Q: What chemical problem does this HhH-GPD domain-containing protein pose for a nanobody?

A: Its helices and loops mix oily side chains with charged ones, so a binder has to cover the former without leaving the latter buried and unpaired. All structures and binding outcomes here come from computation, and none from an assay.

Q: The target sequence is: MLHWFSVDHNDFTKMAAKYGPKLRSALLALPGVGEETADSLLVYVFDQPAFIADKYARNLFSFLGYRRIDTYAKLKRRIKLPANFDDRDAQEFHGLIDEFGKQCKTREQFQKSFLASFSLKNSD

The starting nanobody is: DVQLQESGGGLVQAGGSLRLSCAASGSPIGGIAAGWWRQAPGKEREFVARILLGPSTNLADSVKGRFTISIDSAENTLALQMNRLKPEDTAVYYCFASLFGDYWGQGTQVTVSS

How do we read the positions?

A: Numbering runs sequentially along each chain, not by an antibody scheme. Mutations are always in the binder, and each trial is compared with the reference, the best design so far. Initially that is the starting nanobody, which has no reliable predicted placement on the target.

Q: The first trial combines L52K and L53W in CDR2, where neither leucine has assignable contacts. Is the variant predicted to bind more tightly?

A: No, less tightly. Its placement is also uncertain, so contacts cannot explain the loss.

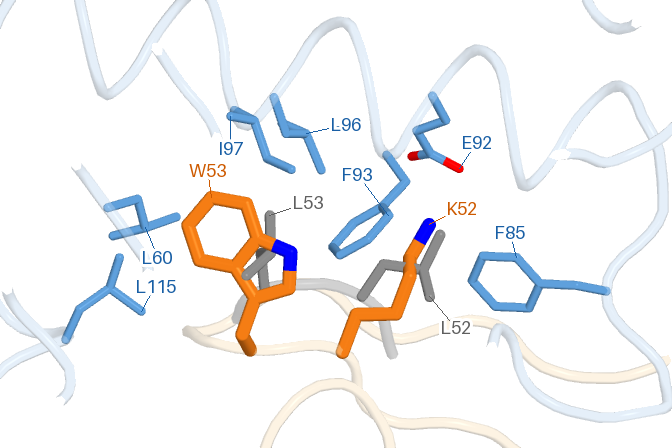
L52K and L53W with target F85, E92, F93 and L96, showing old side chains in gray, new ones in orange and target residues in blue. Here and below, any dashes link polar atoms that lie close in one sampled model; some don't hold up in repeat predictions, and the text doesn't count them.

Q: L99V and D102W change CDR3 residues that likewise lack known partners. Do they strengthen or weaken the modelled complex?

A: They weaken it. A smaller aliphatic group and a large ring in place of an acid still yield no dependable pose to interpret.

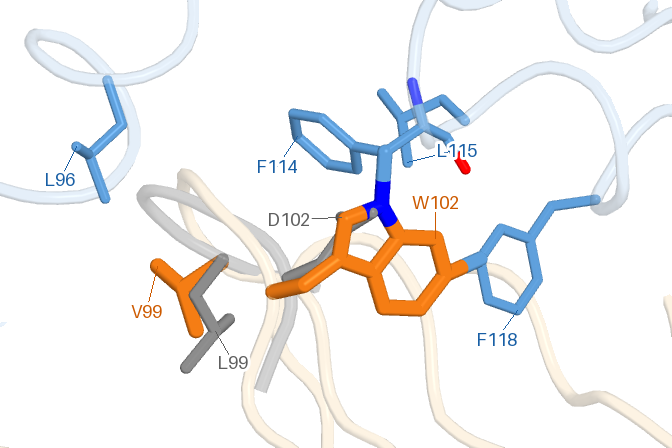
L99V and D102W with target L96, F114, L115 and F118, the old binder laid onto the new pose.

Q: S98D puts an acid in CDR3, replacing a serine with no established contacts. Is predicted binding up, down or flat?

A: Down. The nanobody's position remains unresolved, leaving the cause open, and the starting design stays the reference.

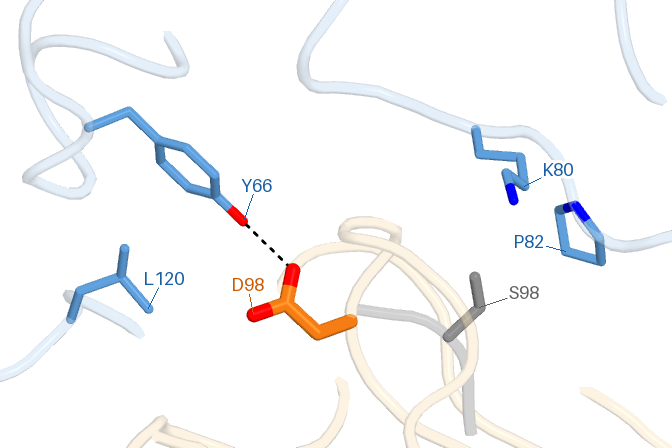
S98D with target Y66, K80, P82 and L120.

Q: N58K adds a positive charge to CDR2, where the asparagine has no defined partner. Is tighter binding expected?

A: Yes, tighter. A credible pose emerges, with K58 forming a salt bridge to target D89. The long, charged side chain probably helps fix the orientation. This becomes the reference.

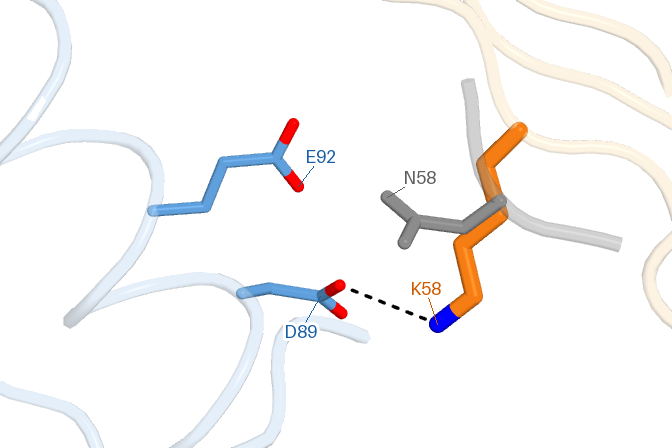
N58K with target D89 and E92.

Q: Binder I32, in CDR1, rests against target F61, I79 and F93, while L52 meets target F85, E92, F93 and L96. What do I32G and L52P do to the predicted complex?

A: They weaken it greatly, and the pose becomes unreliable. Both remove hydrophobic surface and change backbone flexibility, so either could be responsible.

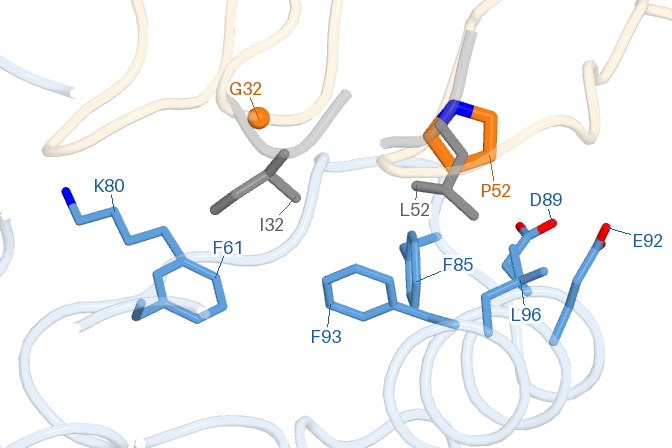
I32G and L52P with target F61, F85, E92, F93 and L96.

Q: Binder S56 hydrogen-bonds to target E92 and lies against target L96. Which way does computed binding move with S56Y?

A: Down. The tyrosine keeps the L96 contact but loses the hydrogen bond. In this pose, its hydroxyl apparently finds no replacement partner.

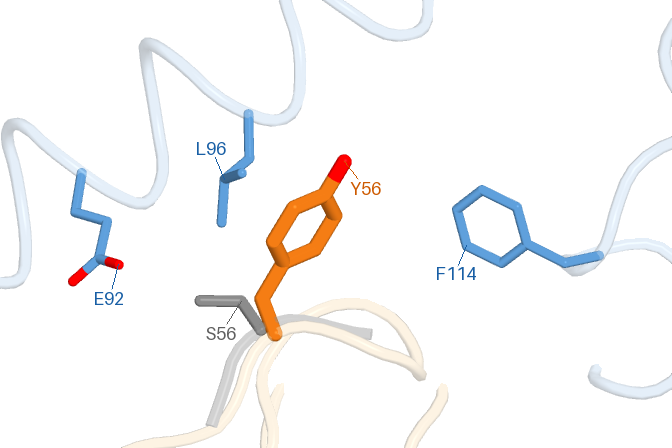
S56Y with target E92, L96 and F114.

Q: Now S56Y comes with I32T, which alters the isoleucine touching target F61, I79 and F93. Does the pair bind more tightly in the model?

A: Yes, far more tightly, and the pose shifts. T32 has no stable target contact, while Y56 hydrogen-bonds to target D89 and lies along D89, E92 and L96. Binder A33, W37 and F47 gain contacts with target P82, A83 and N84, respectively. Binder R50 loses its salt bridge to E92, and L52 leaves E92 and L96.

Since S56Y alone loses ground, I32T makes the difference here, perhaps by letting the nanobody settle where the tyrosine fits. I32T is untested alone. Both mutations enter the reference.

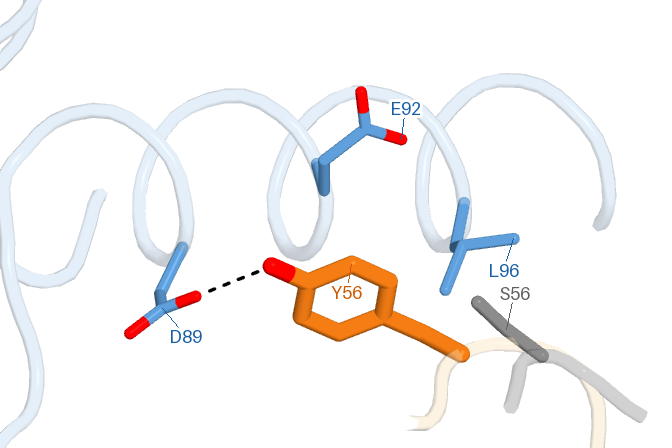
S56Y with target D89, E92 and L96.

Q: Binder L52 now sits against target F85 and F93. Does L52Y strengthen or weaken the predicted complex?

A: It weakens it. The tyrosine hydrogen-bonds to target E92 and touches F93 and L96, but gives up F85. The new bond seemingly fails to repay the loss of leucine's fit against both rings.

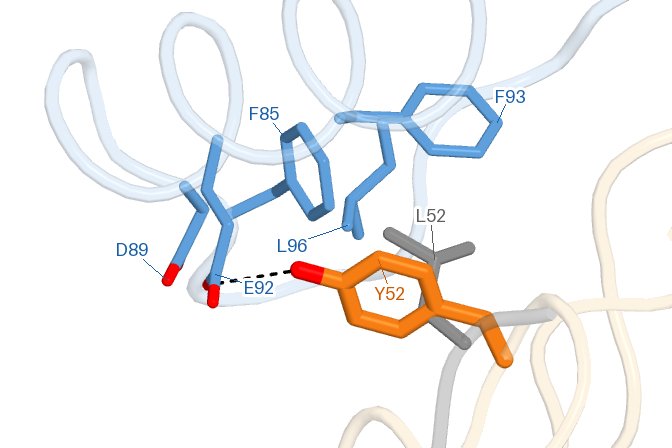
L52Y with target F85, E92, F93 and L96.

Q: Binder F96 only grazes target P82. L99 contacts target I79 and F93 and shares a backbone hydrogen bond with K80. Where do F96H and L99P send predicted binding?

A: Sharply down. H96 makes no lasting contact, and P99 keeps I79 and the backbone bond but loses F93. That lost packing may matter, though the more polar histidine could also contribute.

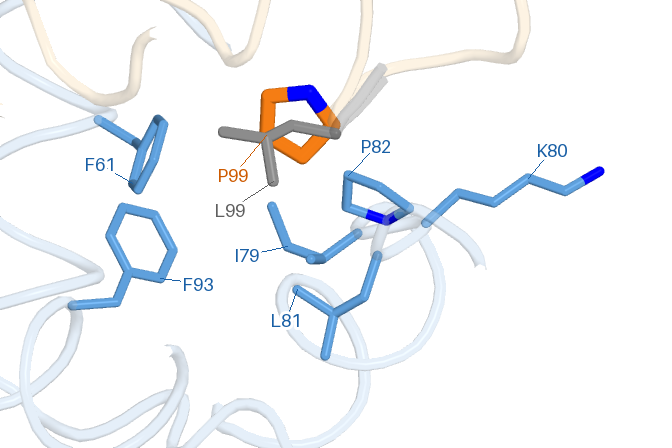
L99P with target I79, K80 and F93.

Q: P55V changes a proline touching target L96 and F114, and F96I replaces the binder ring that skims P82. Is this variant expected to hold more tightly?

A: Yes, more tightly. V55 has the same partners as the proline, and I96 has no consistent ones, so contacts do not explain the gain or apportion the credit. Both are carried into the reference.

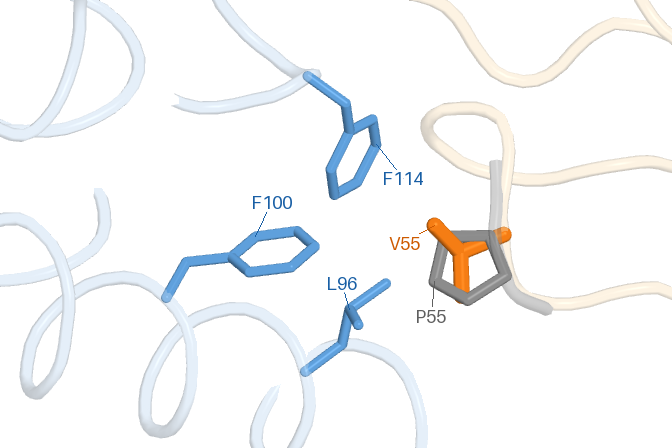
P55V with target L96, F100 and F114.

Q: Binder R50 touches target P82, hydrogen-bonds to the A83 and N84 backbone, and forms a salt bridge with D89. Binder F100 nestles among target F61, Y66, L75, R78 and I79. How do R50K and F100W affect the modelled complex?

A: They weaken it severely, leaving no trustworthy pose. Lysine keeps the charge but lacks arginine's spread of hydrogen-bond donors, and tryptophan may overfill the pocket. The trial cannot separate these possibilities.

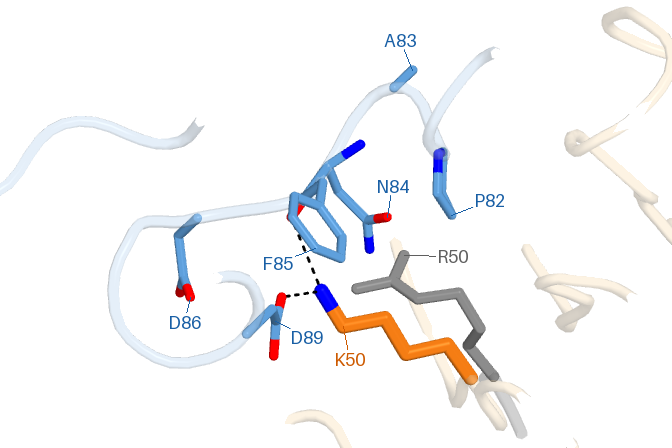
R50K with target P82, A83, N84 and D89.

Q: Binder Y56 hydrogen-bonds to target D89 and leans on D89 and E92. Up, down or flat for predicted binding after Y56F?

A: Far down, and the placement becomes uncertain. Only a hydroxyl is removed, which suggests that a ring beside these acids needs a polar group to engage them.

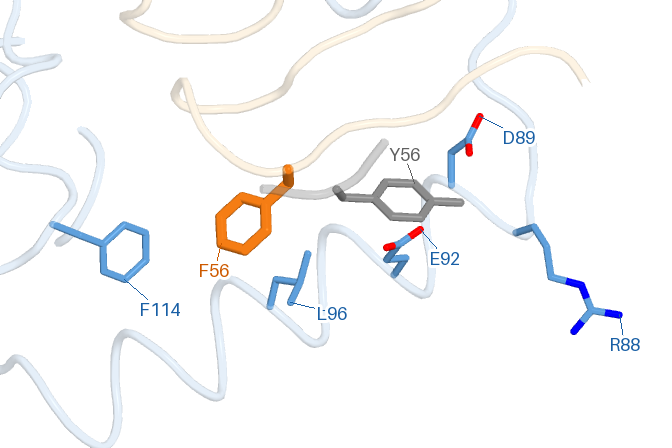
Y56F with target D89, E92 and L96.

Q: Binder G54 just brushes target F118, and V55 meets target L96 and F114. Do G54W and V55F give tighter computed binding?

A: No, much weaker. W54 reaches target L64, F118 and L120, and F55 adds L115, but the pose shifts. Binder R50 and Y56 gain hydrogen bonds to target N84 and E92, respectively, while binder P28 loses F118, W37 loses A83, and R50 loses its bond to the A83 backbone. The added bulk probably displaces the nanobody from a better fit.

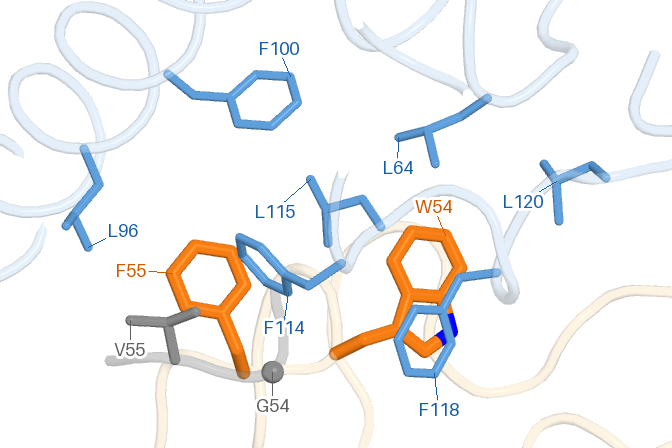
G54W and V55F with target L64, L96, F114, L115, F118 and L120.

Q: G54L changes that same glycine, and S98D replaces a serine resting on target P82. Is the predicted complex stronger or weaker?

A: Much weaker. L54 contacts target F114, L115 and F118, D98 stays on P82, and binder T32 gains F61. However, binder P28 loses F118, and L99 loses both I79 and its backbone bond to K80. Either bulk at 54 or charge at 98 could be pushing the loops out of place.

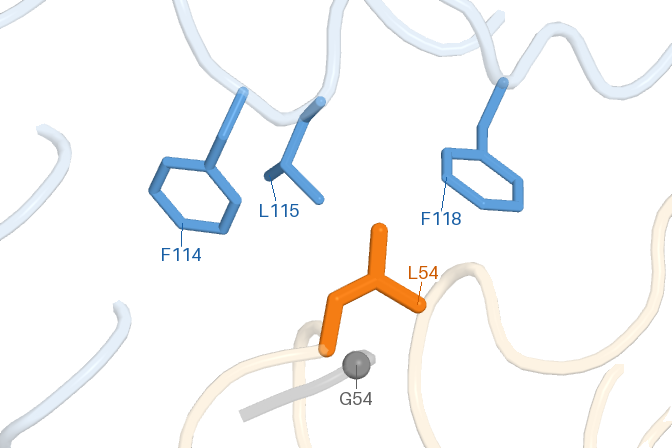
G54L with target F114, L115 and F118.

Q: F100Q replaces the binder ring surrounded by target F61, Y66, L75, R78 and I79. Which way does predicted binding go?

A: Down. Glutamine retains only Y66, although binder P28 picks up target S119. A flexible amide is probably a poor substitute for a ring in this largely oily pocket.

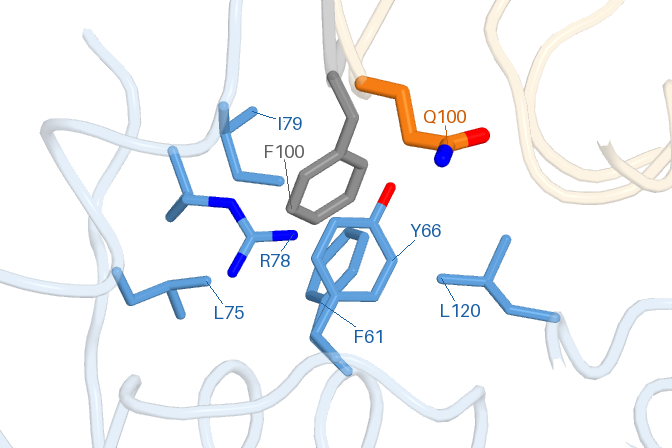
F100Q with target F61, Y66, L75, R78 and I79.

Q: L52P alters the leucine against target F85 and F93, and Y56S removes the tyrosine bonded to D89 and lying along E92. Is binding tighter in the model?

A: No, less tight. P52 keeps only F93, and S56 makes glancing contact with target E92 and L96. Binder R50 trades its bonds to the A83 and N84 backbone for another N84 hydrogen bond and contact with F85. Both smaller residues lose contacts, which plausibly explains the decline. A pose survives without the Y56 bond, though, so Y56F may also suffer from placing an oily ring beside acids.

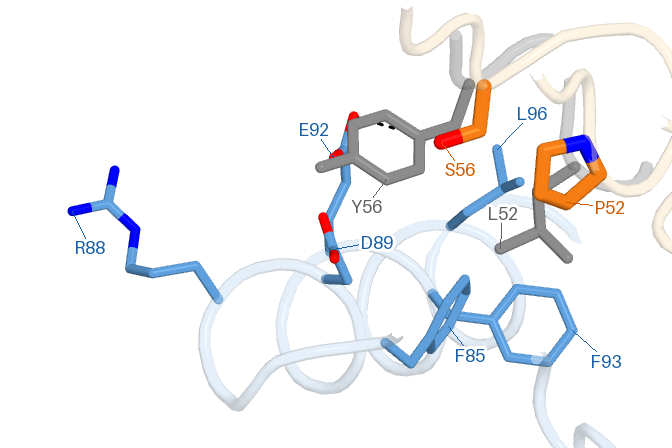
L52P and Y56S with target F85, D89, E92, F93 and L96.

Q: G54N changes the glycine near target F118, and L99E replaces the leucine that contacts I79 and F93 and bonds to the K80 backbone. Do they strengthen or weaken the computed complex?

A: They weaken it greatly. N54 rests on F118, while E99 loses the leucine's partners and only skims target Y66 and L120. Binder T32 and I71 gain F61 and F118, respectively. A charge likely suits the leucine's oily site poorly, but G54N may share the blame.

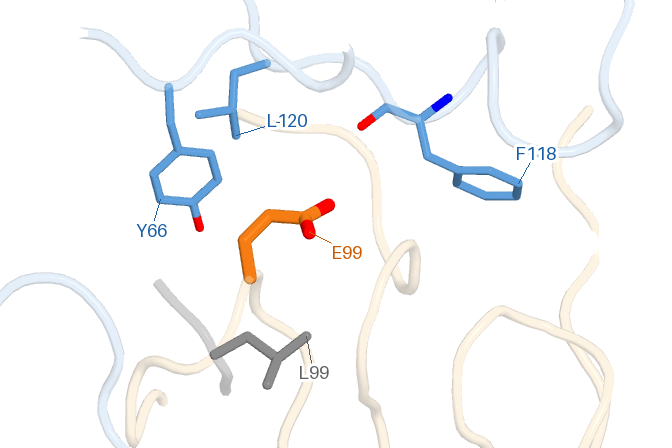
L99E with target Y66, F118 and L120, the old binder laid onto the new pose.

Q: Which design is best overall?

A: The one carrying I32T, P55V, S56Y, N58K and F96I. It is predicted to bind far better than the start, with a confidently modelled interface.

Its sequence is: DVQLQESGGGLVQAGGSLRLSCAASGSPIGGTAAGWWRQAPGKEREFVARILLGVYTKLADSVKGRFTISIDSAENTLALQMNRLKPEDTAVYYCIASLFGDYWGQGTQVTVSS

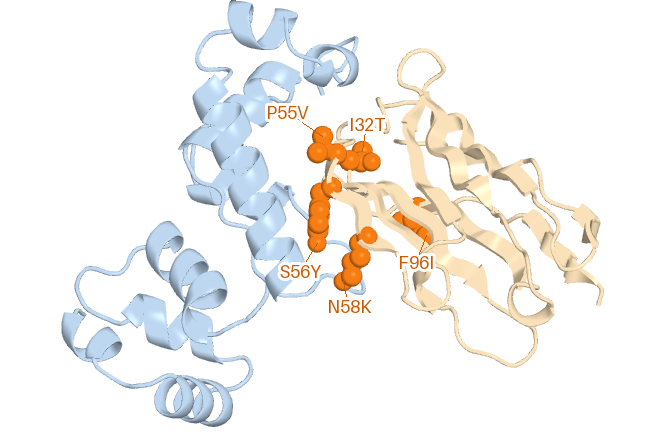
The final complex, with the target in pale blue, the binder in pale orange and side chains that differ from the start as orange spheres.

Q: What does this target want from a binder?

A: The predictions favor hydrophobic side chains of fitting size: binder F100 in the pocket around target F61 and Y66, L99 against I79 and F93, L52 against F85 and F93, L53 against F61, F93 and L96, and V55 against L96 and F114.

They also favor positive charges and hydrogen-bond donors around target D89, supplied by binder R50, Y56 and K58. R50 additionally holds the backbone of the target's A83 and N84, beside framework W37 and F47, and K58 also pairs with D86. Tyrosine at 56 pays off in the company of threonine at 32.

The clearest things to avoid are phenylalanine at 56, tyrosine at 52 and glutamine at 100. Replacing G54 or L99, or putting an acid at 98, also looks unfavorable, though that evidence comes mostly from paired mutations. Extra contacts offer little when the predicted pose loses its existing anchors to make them.